Editing a minibinder against a DUF5753 protein

The starting design is a 68-residue minibinder that lays a short strand and a helix against its target, a DUF5753 domain-containing protein from Actinomycetes. Nothing here is measured: structures and outcomes alike are computed predictions.

Target: MTQHGAGEQLVVLAAAGATSITCFSGVTIPVLLRTECYAKALTRALGFAPTPDLRQDGVLPRCVFFIHEYALQTVVGGNRLMEDQVLHLLFHASSIRVVPASAGGAAAVGLDYALIQYEHEPPLVYLANWTLASDAPTVERAVHIFQRMHAVALDNERSRDVLMEYVAVYDR

Starting binder: SKGQIKFQGKSLEELKELAKSGKLKKEIKESEKEFKKEYKKGKVSEKELKKFEAFAKRLNKIVDFLKQ

Modelled complex:
């Protein structure tokens, strides 16, 4: 069954005032890194009504985006759109760590996760089933997931190389 | 569970409707009431209660943005 609509916009709204954000994205490009064309095409592909972009102008906090290679492989809107989207990721390559498809079951998380940290507030976890959470077990699970992602994901330099490979794939 | 809030809306339009109707804030308030009951029973600490209150405050800000 499809994920419910614009739930990931909750991450966009929660990013206001955050000091850091750590994300895992399994099949689609992280919401914070989407080009406008990618976001619109994804909404159409999922059969949802057009959704305004809630991203605010301003400086993003320190971010680490764990992007599964499947998200780079999942075509949204066609090759030209995907090429532009991956080029946009390259501008943010210092914040990106690719989880290679060879990681297999170690990256079989089942849901996208975001751990959002604030200076004077408890951390917030977003689970892609439309859940915002602050309870200790859920925060601990999110920390464990990201420890695993740190262990299996490529470093930033190798991740940049993978992004460049996908630009070439879509340049055809 | 306690310390989690699920936004049951389906689309951004549906979430905005739930925010405008007051249903999301009502659910946040009901969750706070239940958490305070657990605190009074001694099942959660004062530190945990303060964390949940800060979480609810953050959620209310998110709901306010959804209304716009």
């Amino acid at each position: 069954m499809t994920q419910h609509g614009a739930g990931e916009q909750l991450v966009v709204l929660a990013a206001a005032g955050a000091t850091s954000i750590t994300c895992f994205s399994g099949v689609t490009i992280p919401v914070l890194l989407r080009t406008e064309c990618y976001a619109k095409a994804l909404t159409r592909a999922l059969g949802f009504a057009p959704t305004p972009d809630l991203r605010q102008d301003g400086v993003l906090p320190r971010c680490v985006f764990f992007i599964h290679e499947y998200a780079l492989q999942t075509v949204v809107g066609g090759n030209r759109l995907m090429e532009d989207q991956v080029l946009h990721l390259l501008f943010h390559a210092s914040s990106i760590r690719v989880v290679p498809a060879s990681a297999g079951g170690a990256a079989a998380v089942g849901l996208d996760y975001a751990l959002i940290q604030y200076e004077h507030e408890p951390p917030l976890v977003y689970l892609a089933n439309w859940t915002l959470a602050s309870d200790a077990p859920t925060v601990e699970r999110a920390v464990h997931i990201f420890q695993r992602m740190h262990a299996v994901a490529l470093d930033n330099e190798r991740s940049r190389d993978v992004l460049m490979e996908y630009v070439a794939v879509y340049d055809r | 569970s306690k310390g989690q809030i699920k936004f049951q809306g389906k689309s951004l339009e549906e979430l905005k409707e739930l925010a405008k109707s007051g249903k999301l804030k009502k659910e946040i308030k009901e969750s706070e009431k239940e958490f305070k009951k657990e605190y009074k029973k001694g099942k959660v600490s004062e530190k945990e209660l303060k964390k949940f209150e800060a979480f609810a405050k953050r959620l209310n800000k998110i709901v306010d943005f959804l209304k716009q």

The backbones of binder Gly3, Ile5 and Phe7 hydrogen-bond along the target from Trp130 to Asp135. On the binder's third helix, Phe55 rests against target Leu124 and Leu132, Arg58 forms a salt bridge with target Glu121, and Ile62, Phe65 and Leu66 gather around target Leu13. Each mutant is made by editing the best binder so far, called the template.

1. Binder Gln4, in a loop, hydrogen-bonds to target Asp135 and Thr138, while Leu66 touches target Leu13. Do Q4K and L66M hurt or help binding? Prediction: Neither, and the template stays. Lys4 lies against target Asp135 without those hydrogen bonds, and Met66 keeps the leucine's contact. The glutamine's bonds may therefore matter little.

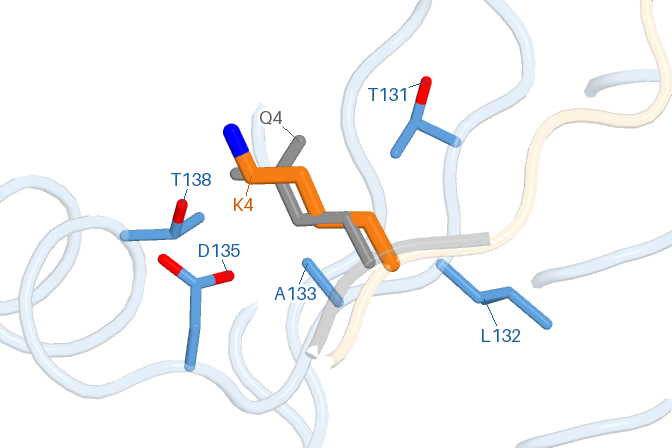
Q4K, with the old side chain gray, the new one orange, and target residues including Thr131, Asp135 and Thr138 blue. These views use one predicted model apiece and draw its polar contacts as dashes; the text goes by what most predictions agree on, which may be fewer bonds.

2. Binder Lys2 grazes target Asp135 from the loop, and Lys6, on the strand, leans on target Thr131. Do K2R and K6F improve or worsen binding? Prediction: They worsen it greatly, and both are dropped. No reliable pose emerges. An aromatic ring may suit this strand position less than a flexible lysine does, though the edits cannot be separated.

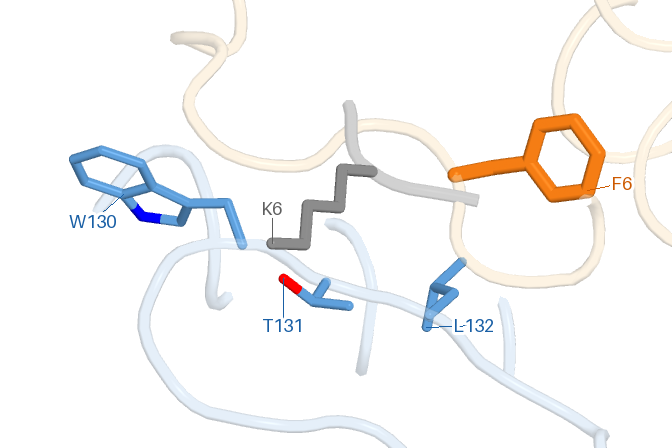
K6F beside target Trp130, Thr131 and Leu132.

3. Binder Phe7 touches target Leu10 and Leu132. Arg58, besides its salt bridge, contacts target Tyr118 and hydrogen-bonds to the target backbone at Ala16. How does binding shift, if at all, with F7A and R58T? Prediction: Sharply downward, so the template stands. The binder's placement becomes uncertain, plausibly because alanine gives up hydrophobic bulk and threonine lacks arginine's reach and charge.

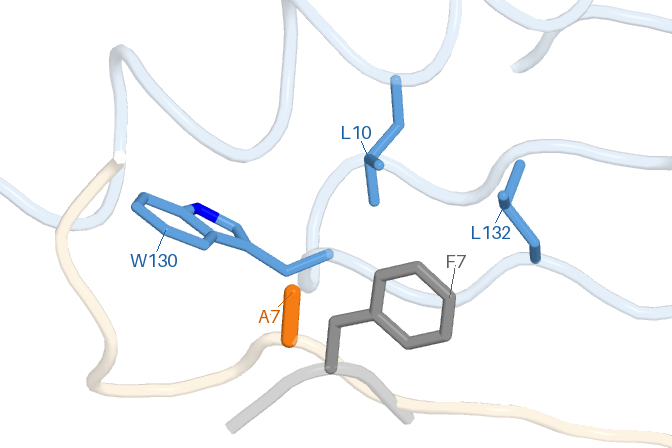
F7A among target Leu10, Trp130 and Leu132.

4. Binder Gln4 bonds to target Asp135 and Thr138, and Leu12, on the first helix, touches target Thr51, Pro52 and Leu54. Do Q4D and L12E strengthen, weaken or preserve binding? Prediction: They strengthen it greatly, and this mutant becomes the template. The pose shifts. Glu12 meets target Trp130 and hydrogen-bonds to the backbone of target Ala6, while Asp4 rests on target Asp135. The strand slides by two residues, so binder Ile5, Phe7 and Gly9 pair with target Ser134, Leu132 and Trp130, respectively. Glutamate can accept a hydrogen bond where leucine cannot, which may favor this arrangement, but either edit could drive the move.

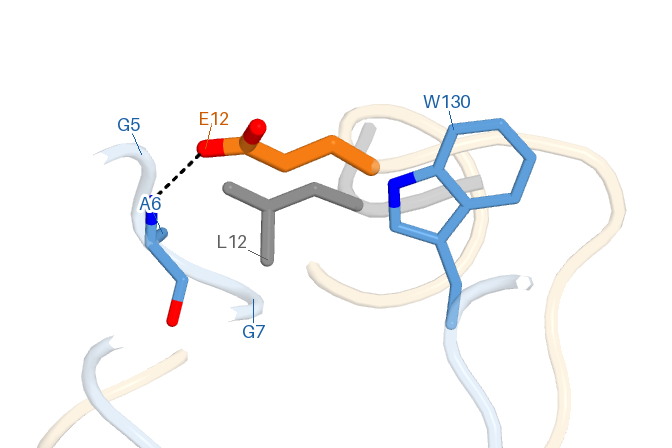
L12E near target Ala6, Gly7 and Trp130, with the old binder overlaid on the new pose.

5. Binder Asp4 touches target Asp135, Leu15 on the first helix touches target Trp130, and Arg58 still pairs with target Glu121. Are D4F, L15Q and R58Y a gain, a loss or a wash? Prediction: A large loss, and none is kept. There is no dependable pose to inspect, but tyrosine cannot form the salt bridge, and polar glutamine is probably a poorer partner for the tryptophan ring.

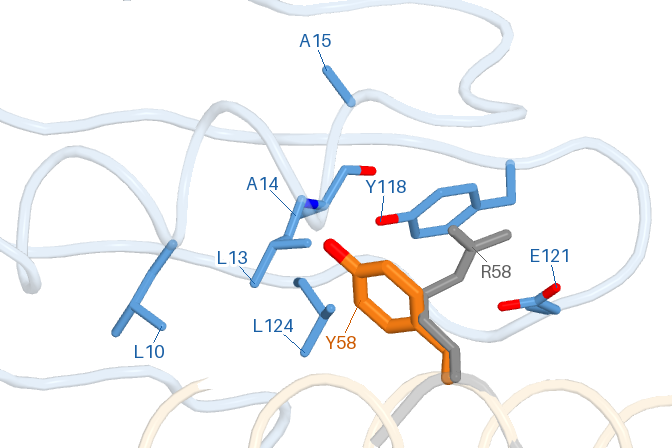
R58Y, overlaid on the earlier pose, near target Tyr118, Glu121 and Leu124.

6. Binder Ala54 and Arg58 both meet target Glu121, and Phe65 now spreads across target Ala6, Gln9, Leu10, Leu13 and Leu54. Do A54R, R58E and F65D do anything to binding? Prediction: Yes, they weaken it severely, and the template stays. The binder finds no convincing seat. Glu58 would face a like charge and Asp65 a largely nonpolar patch, costs that the new arginine apparently cannot offset.

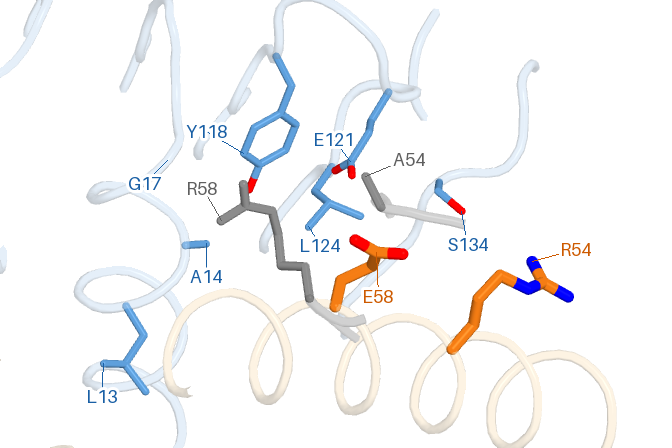
R58E and A54R near target Tyr118, Glu121 and Leu124.

7. Binder Ser11 brushes target Trp130 from a loop, Lys51 on the third helix touches target His120, and Phe65 covers the patch around target Leu13. Do S11G, K51R and F65E hurt or help? Prediction: They hurt badly and are discarded. The pose is unresolved. Since arginine preserves lysine's charge, the acid on a hydrophobic patch is a likelier suspect, although glycine may also loosen the loop.

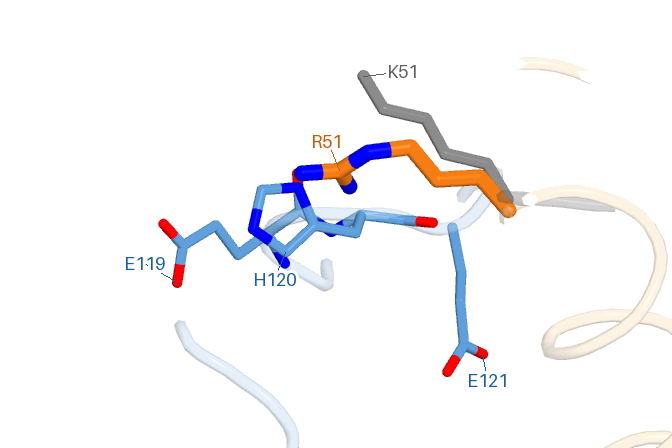
K51R, overlaid on the earlier pose, beside target Glu119, His120 and Glu121.

8. Target Trp130 has glancing contact with binder loop residue Lys10 and supports binder Leu15, while target His120 meets binder Lys51. Do K10W, L15I and K51S improve or worsen binding? Prediction: They make it much worse, so the template holds. Trp10 finds no lasting partner, Ile15 still touches target Trp130, and Ser51 hydrogen-bonds to the backbone of target His120. Binder Gln8 loses its bond to target Thr131, but these modest changes hardly explain so large a drop.

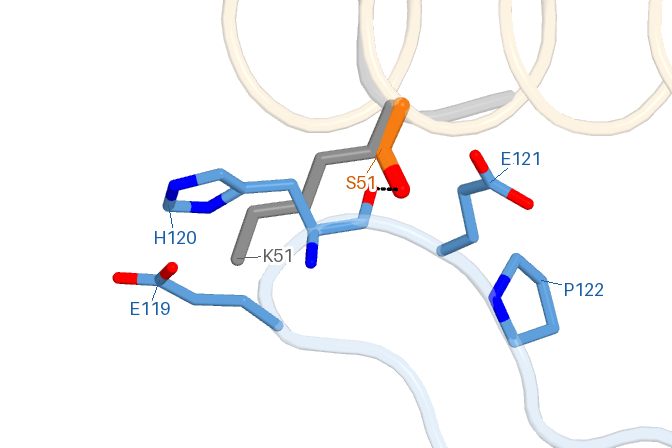
K51S beside target His120, Glu121 and Pro122.

9. Binder Asp4 touches target Asp135, Gly9 pairs with the backbone of target Trp130, and Phe65 spans the hydrophobic patch. How does binding shift with D4S, G9S and F65M? Prediction: Steeply downward, and the mutant is set aside. Ser4 moves to target Ala133, Ser9 loses the backbone bond, and Met65 reaches only target Leu13. Binder Phe55 and Ile62 also part from target Glu121 and Leu132, respectively. Perhaps the loop needs glycine's conformational freedom to finish the strand pairing.

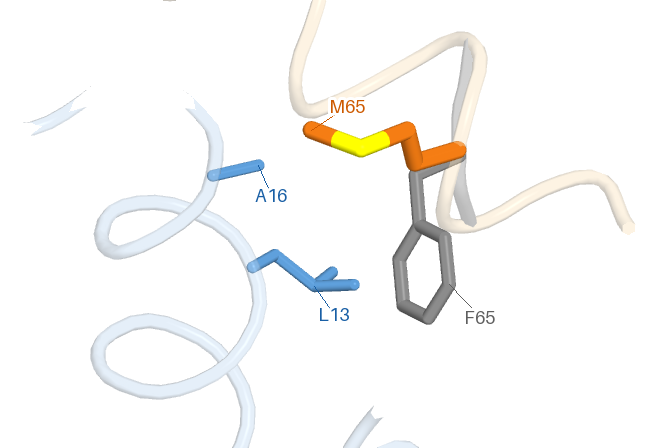
F65M near target Leu13 and Ala16, with the old binder overlaid on the new pose.

10. Binder Arg58 links target Ala16, Tyr118 and Glu121, and Phe65 lies over target Leu10, Leu13 and their neighbors. Do R58I and F65L strengthen, weaken or preserve binding? Prediction: They weaken it greatly, and the template remains. No trustworthy pose results. Leucine at least stays hydrophobic, whereas isoleucine supplies neither charge nor a side-chain hydrogen bond, so losing arginine is plausibly the greater cost.

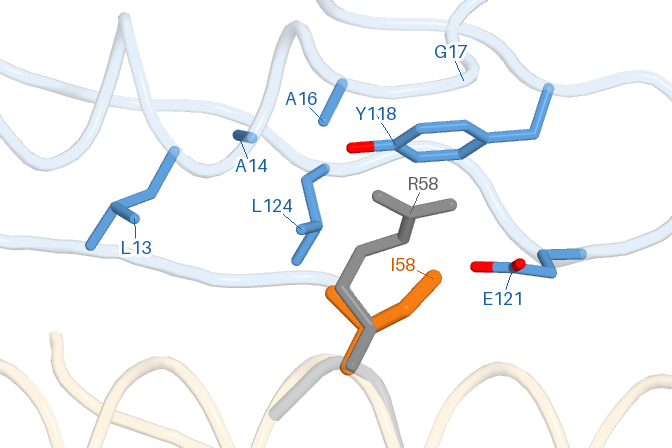
R58I, overlaid on the earlier pose, near target Ala16, Tyr118 and Glu121.

11. Binder Ile5 bonds through its backbone to target Ser134, Glu12 bonds to target Ala6, and Leu66 touches target Leu10. Are I5L, E12Q and L66A a gain, a loss or a wash? Prediction: A heavy loss, and nothing carries forward. The binder cannot be placed with confidence. Neutral glutamine may accept a backbone hydrogen bond less well than glutamate, and alanine offers less hydrophobic surface than leucine.

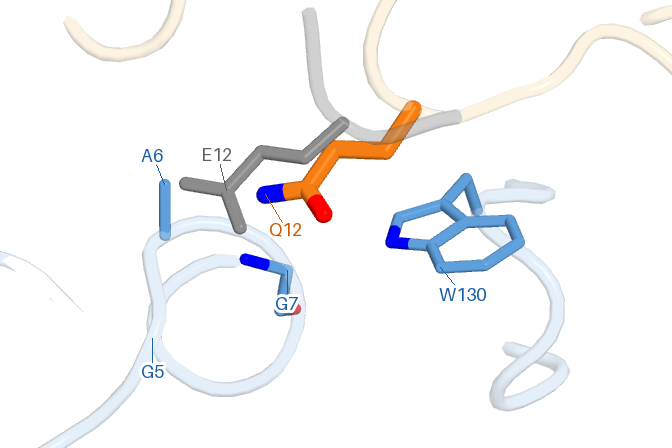
E12Q, overlaid on the earlier pose, near target Ala6, Gly7 and Trp130.

12. Binder Glu12 meets target Ala6 and Trp130, Phe65 occupies the hydrophobic patch, and terminal Gln68 has no regular partner. Do E12D, F65H and Q68S change binding at all? Prediction: Yes, they weaken it drastically, and all are dropped. With the pose in doubt, we can only infer that aspartate falls short of glutamate's reach or that histidine is too polar for the patch.

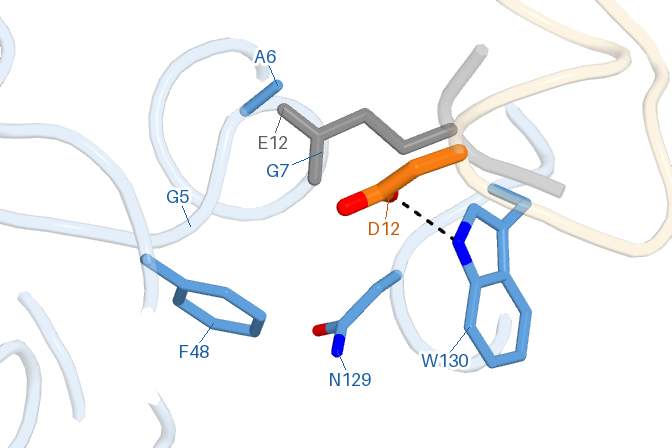
E12D near target Ala6, Gly7, Phe48 and Trp130.

13. Binder Phe7 pairs with the backbone of target Leu132, Glu27 on the second helix lies off the interface, and Phe55 touches target Glu121, Pro122, Leu124 and Ser134. Do F7L, E27I and F55H hurt or help? Prediction: They help, giving a new template. Leu7 keeps the backbone pairing, Ile27 stays uninvolved, and binder Phe65 lets go of target Leu10. His55 rests on target Pro122 and adds a hydrogen bond to target Ser134. A ring with polar nitrogens may suit this partly polar site, though histidine's share is not isolated.

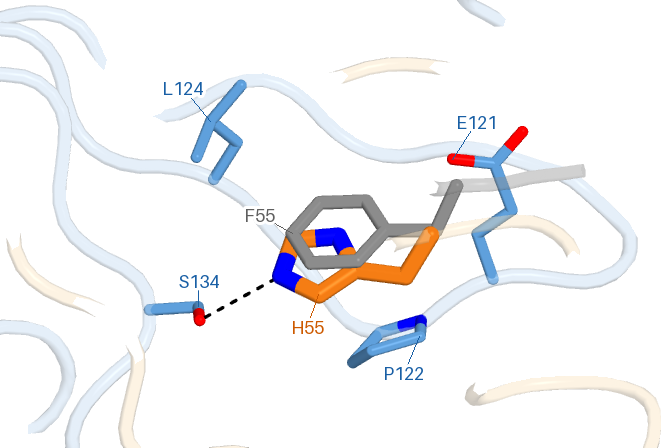
F55H among target Glu121, Pro122, Leu124 and Ser134.

14. On the binder's strand, Lys6 touches target Thr131 and Ala133, and Gln8 hydrogen-bonds to that threonine. Binder Arg58 retains its salt bridge. Do K6Y, Q8G and R58S improve or worsen binding? Prediction: They worsen it severely, and the template is unchanged. No clear pose forms. Glycine has no side chain to bond with, and serine is short and neutral, so strand and helix may both lose their grip.

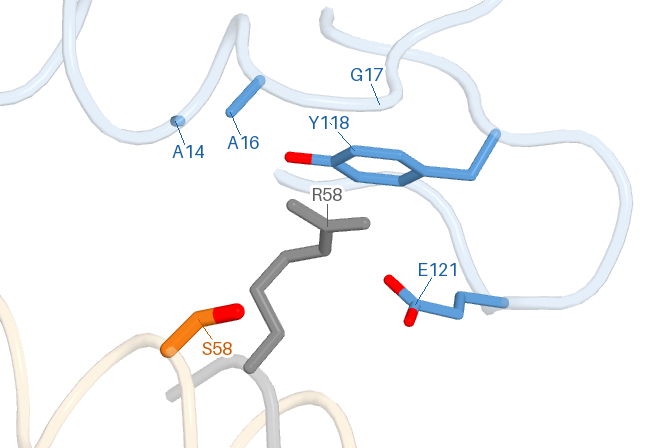
R58S near target Ala16, Tyr118 and Glu121.

15. Binder Asp4, Ala54 and Leu66 touch target Asp135, Glu121 and Leu10, respectively. Which way, if any, does binding shift with D4N, A54R and L66Y? Prediction: Far downward, so none is retained. The placement is unreliable. Arginine beside a glutamate sounds attractive, but it may not fit where alanine sits, and tyrosine could crowd the helix's end.

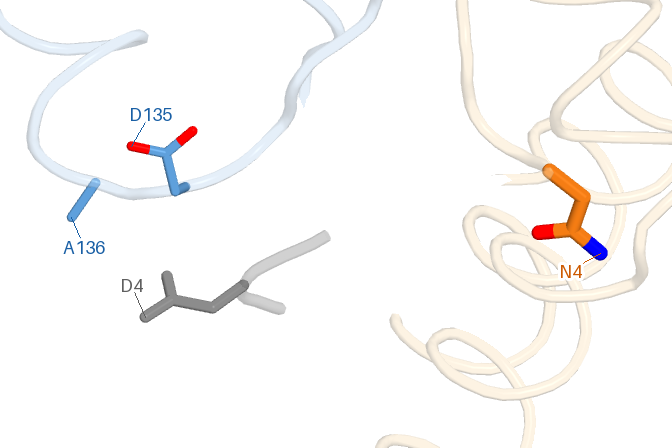
D4N, overlaid on the earlier pose, beside target Asp135 and Ala136.

16. Binder Lys6 lies against target Thr131 and Ala133, and Leu7 pairs with target Leu132. Do K6W and L7W strengthen, weaken or preserve binding? Prediction: They weaken it sharply, and the template stays. No credible pose appears. Adjacent tryptophans may be too bulky to let the backbones approach within hydrogen-bonding distance.

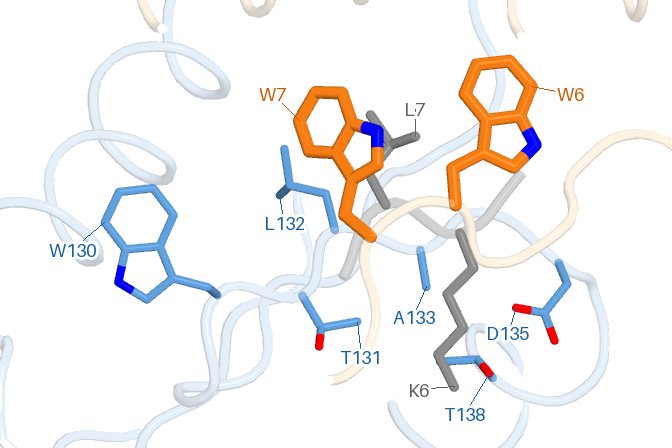
L7W and K6W along target Trp130, Thr131, Leu132 and Ala133.

17. Binder Phe65 now touches only target Leu13, while Lys26 and Lys67, on the second and third helices, make no sustained target contact. Are K26D, F65M and K67A a gain, a loss or a wash? Prediction: A gain, and all join the template. Met65 keeps the contact with target Leu13, Asp26 and Ala67 remain uninvolved, and binder Leu66 leaves target Leu10. Binder Glu12 now reaches target Phe48 and hydrogen-bonds to target Trp130 and the backbone of target Gly7. A subtle resettling may explain the gain, but the contacts do not reveal which edit causes it. F65M also appears in mutant 9, so its context probably matters.

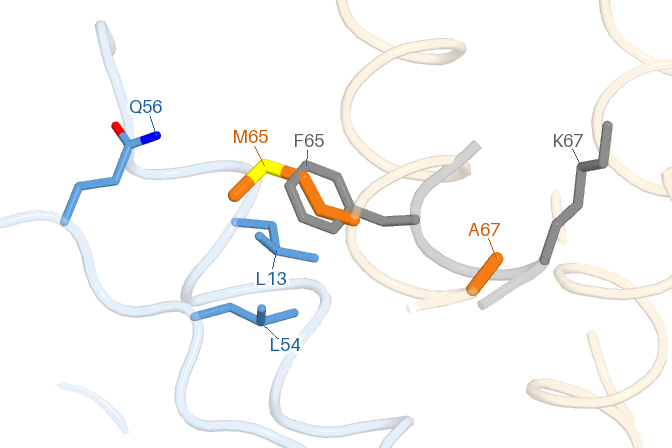
F65M and K67A with target Leu13, Leu54 and Gln56.

18. Binder Leu7 pairs with target Leu132, Glu12 bonds to target Ala6, Gly7 and Trp130, and Ala54 touches target Glu121. Do L7Y, E12V and A54L do anything to binding? Prediction: Yes, they weaken it greatly and are not adopted. The pose becomes doubtful. Valine cannot reproduce glutamate's hydrogen bonds, a likely cost, and the larger residues at binder positions 7 and 54 may add crowding.

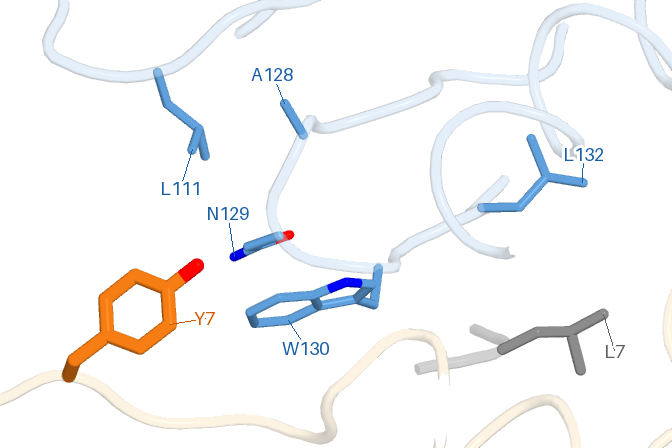
L7Y, overlaid on the earlier pose, near target Leu111, Trp130 and Leu132.

The best design is mutant 17, predicted to bind far better than the start. It carries Q4D, F7L, L12E, K26D, E27I, F55H, F65M and K67A.

Final binder: SKGDIKLQGKSEEELKELAKSGKLKDIIKESEKEFKKEYKKGKVSEKELKKFEAHAKRLNKIVDMLAQ

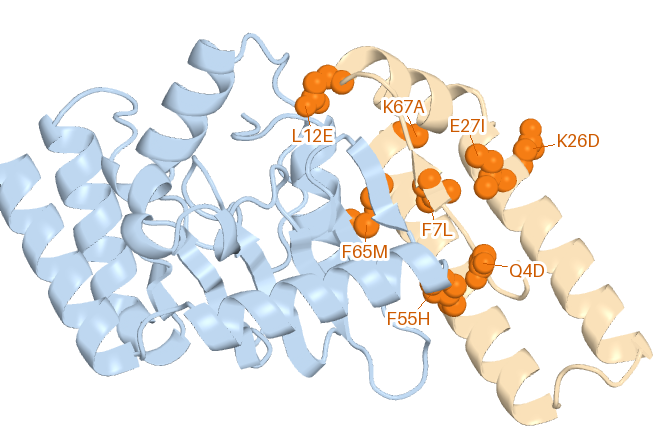
The final complex, with the target pale blue, the binder pale orange, and side chains that differ from the start as orange spheres.

What, then, does this target want? Every mutant combines edits, so the preferences at single positions are inferences. The predictions favor backbone pairing from binder positions 5, 7 and 9 to target Ser134, Leu132 and Trp130, with leucine or phenylalanine at 7, glycine at 9, and binder Lys6 and Gln8 meeting target Thr131. They also favor long, charged anchors: binder Glu12 bonding to target Ala6, Gly7 and Trp130, and binder Arg58 bridging target Ala16 and Glu121. Along the binder's third helix, they favor a small residue at 54, a hydrogen-bonding histidine at 55, and hydrophobic side chains at 59, 62, 65 and 66.

The predictions disfavor mutants that replace binder Glu12 or Arg58, put an aromatic ring at 6, put alanine, tyrosine or tryptophan at 7, enlarge 54, or bring an acid or histidine to position 65, which faces the target's nonpolar Leu13.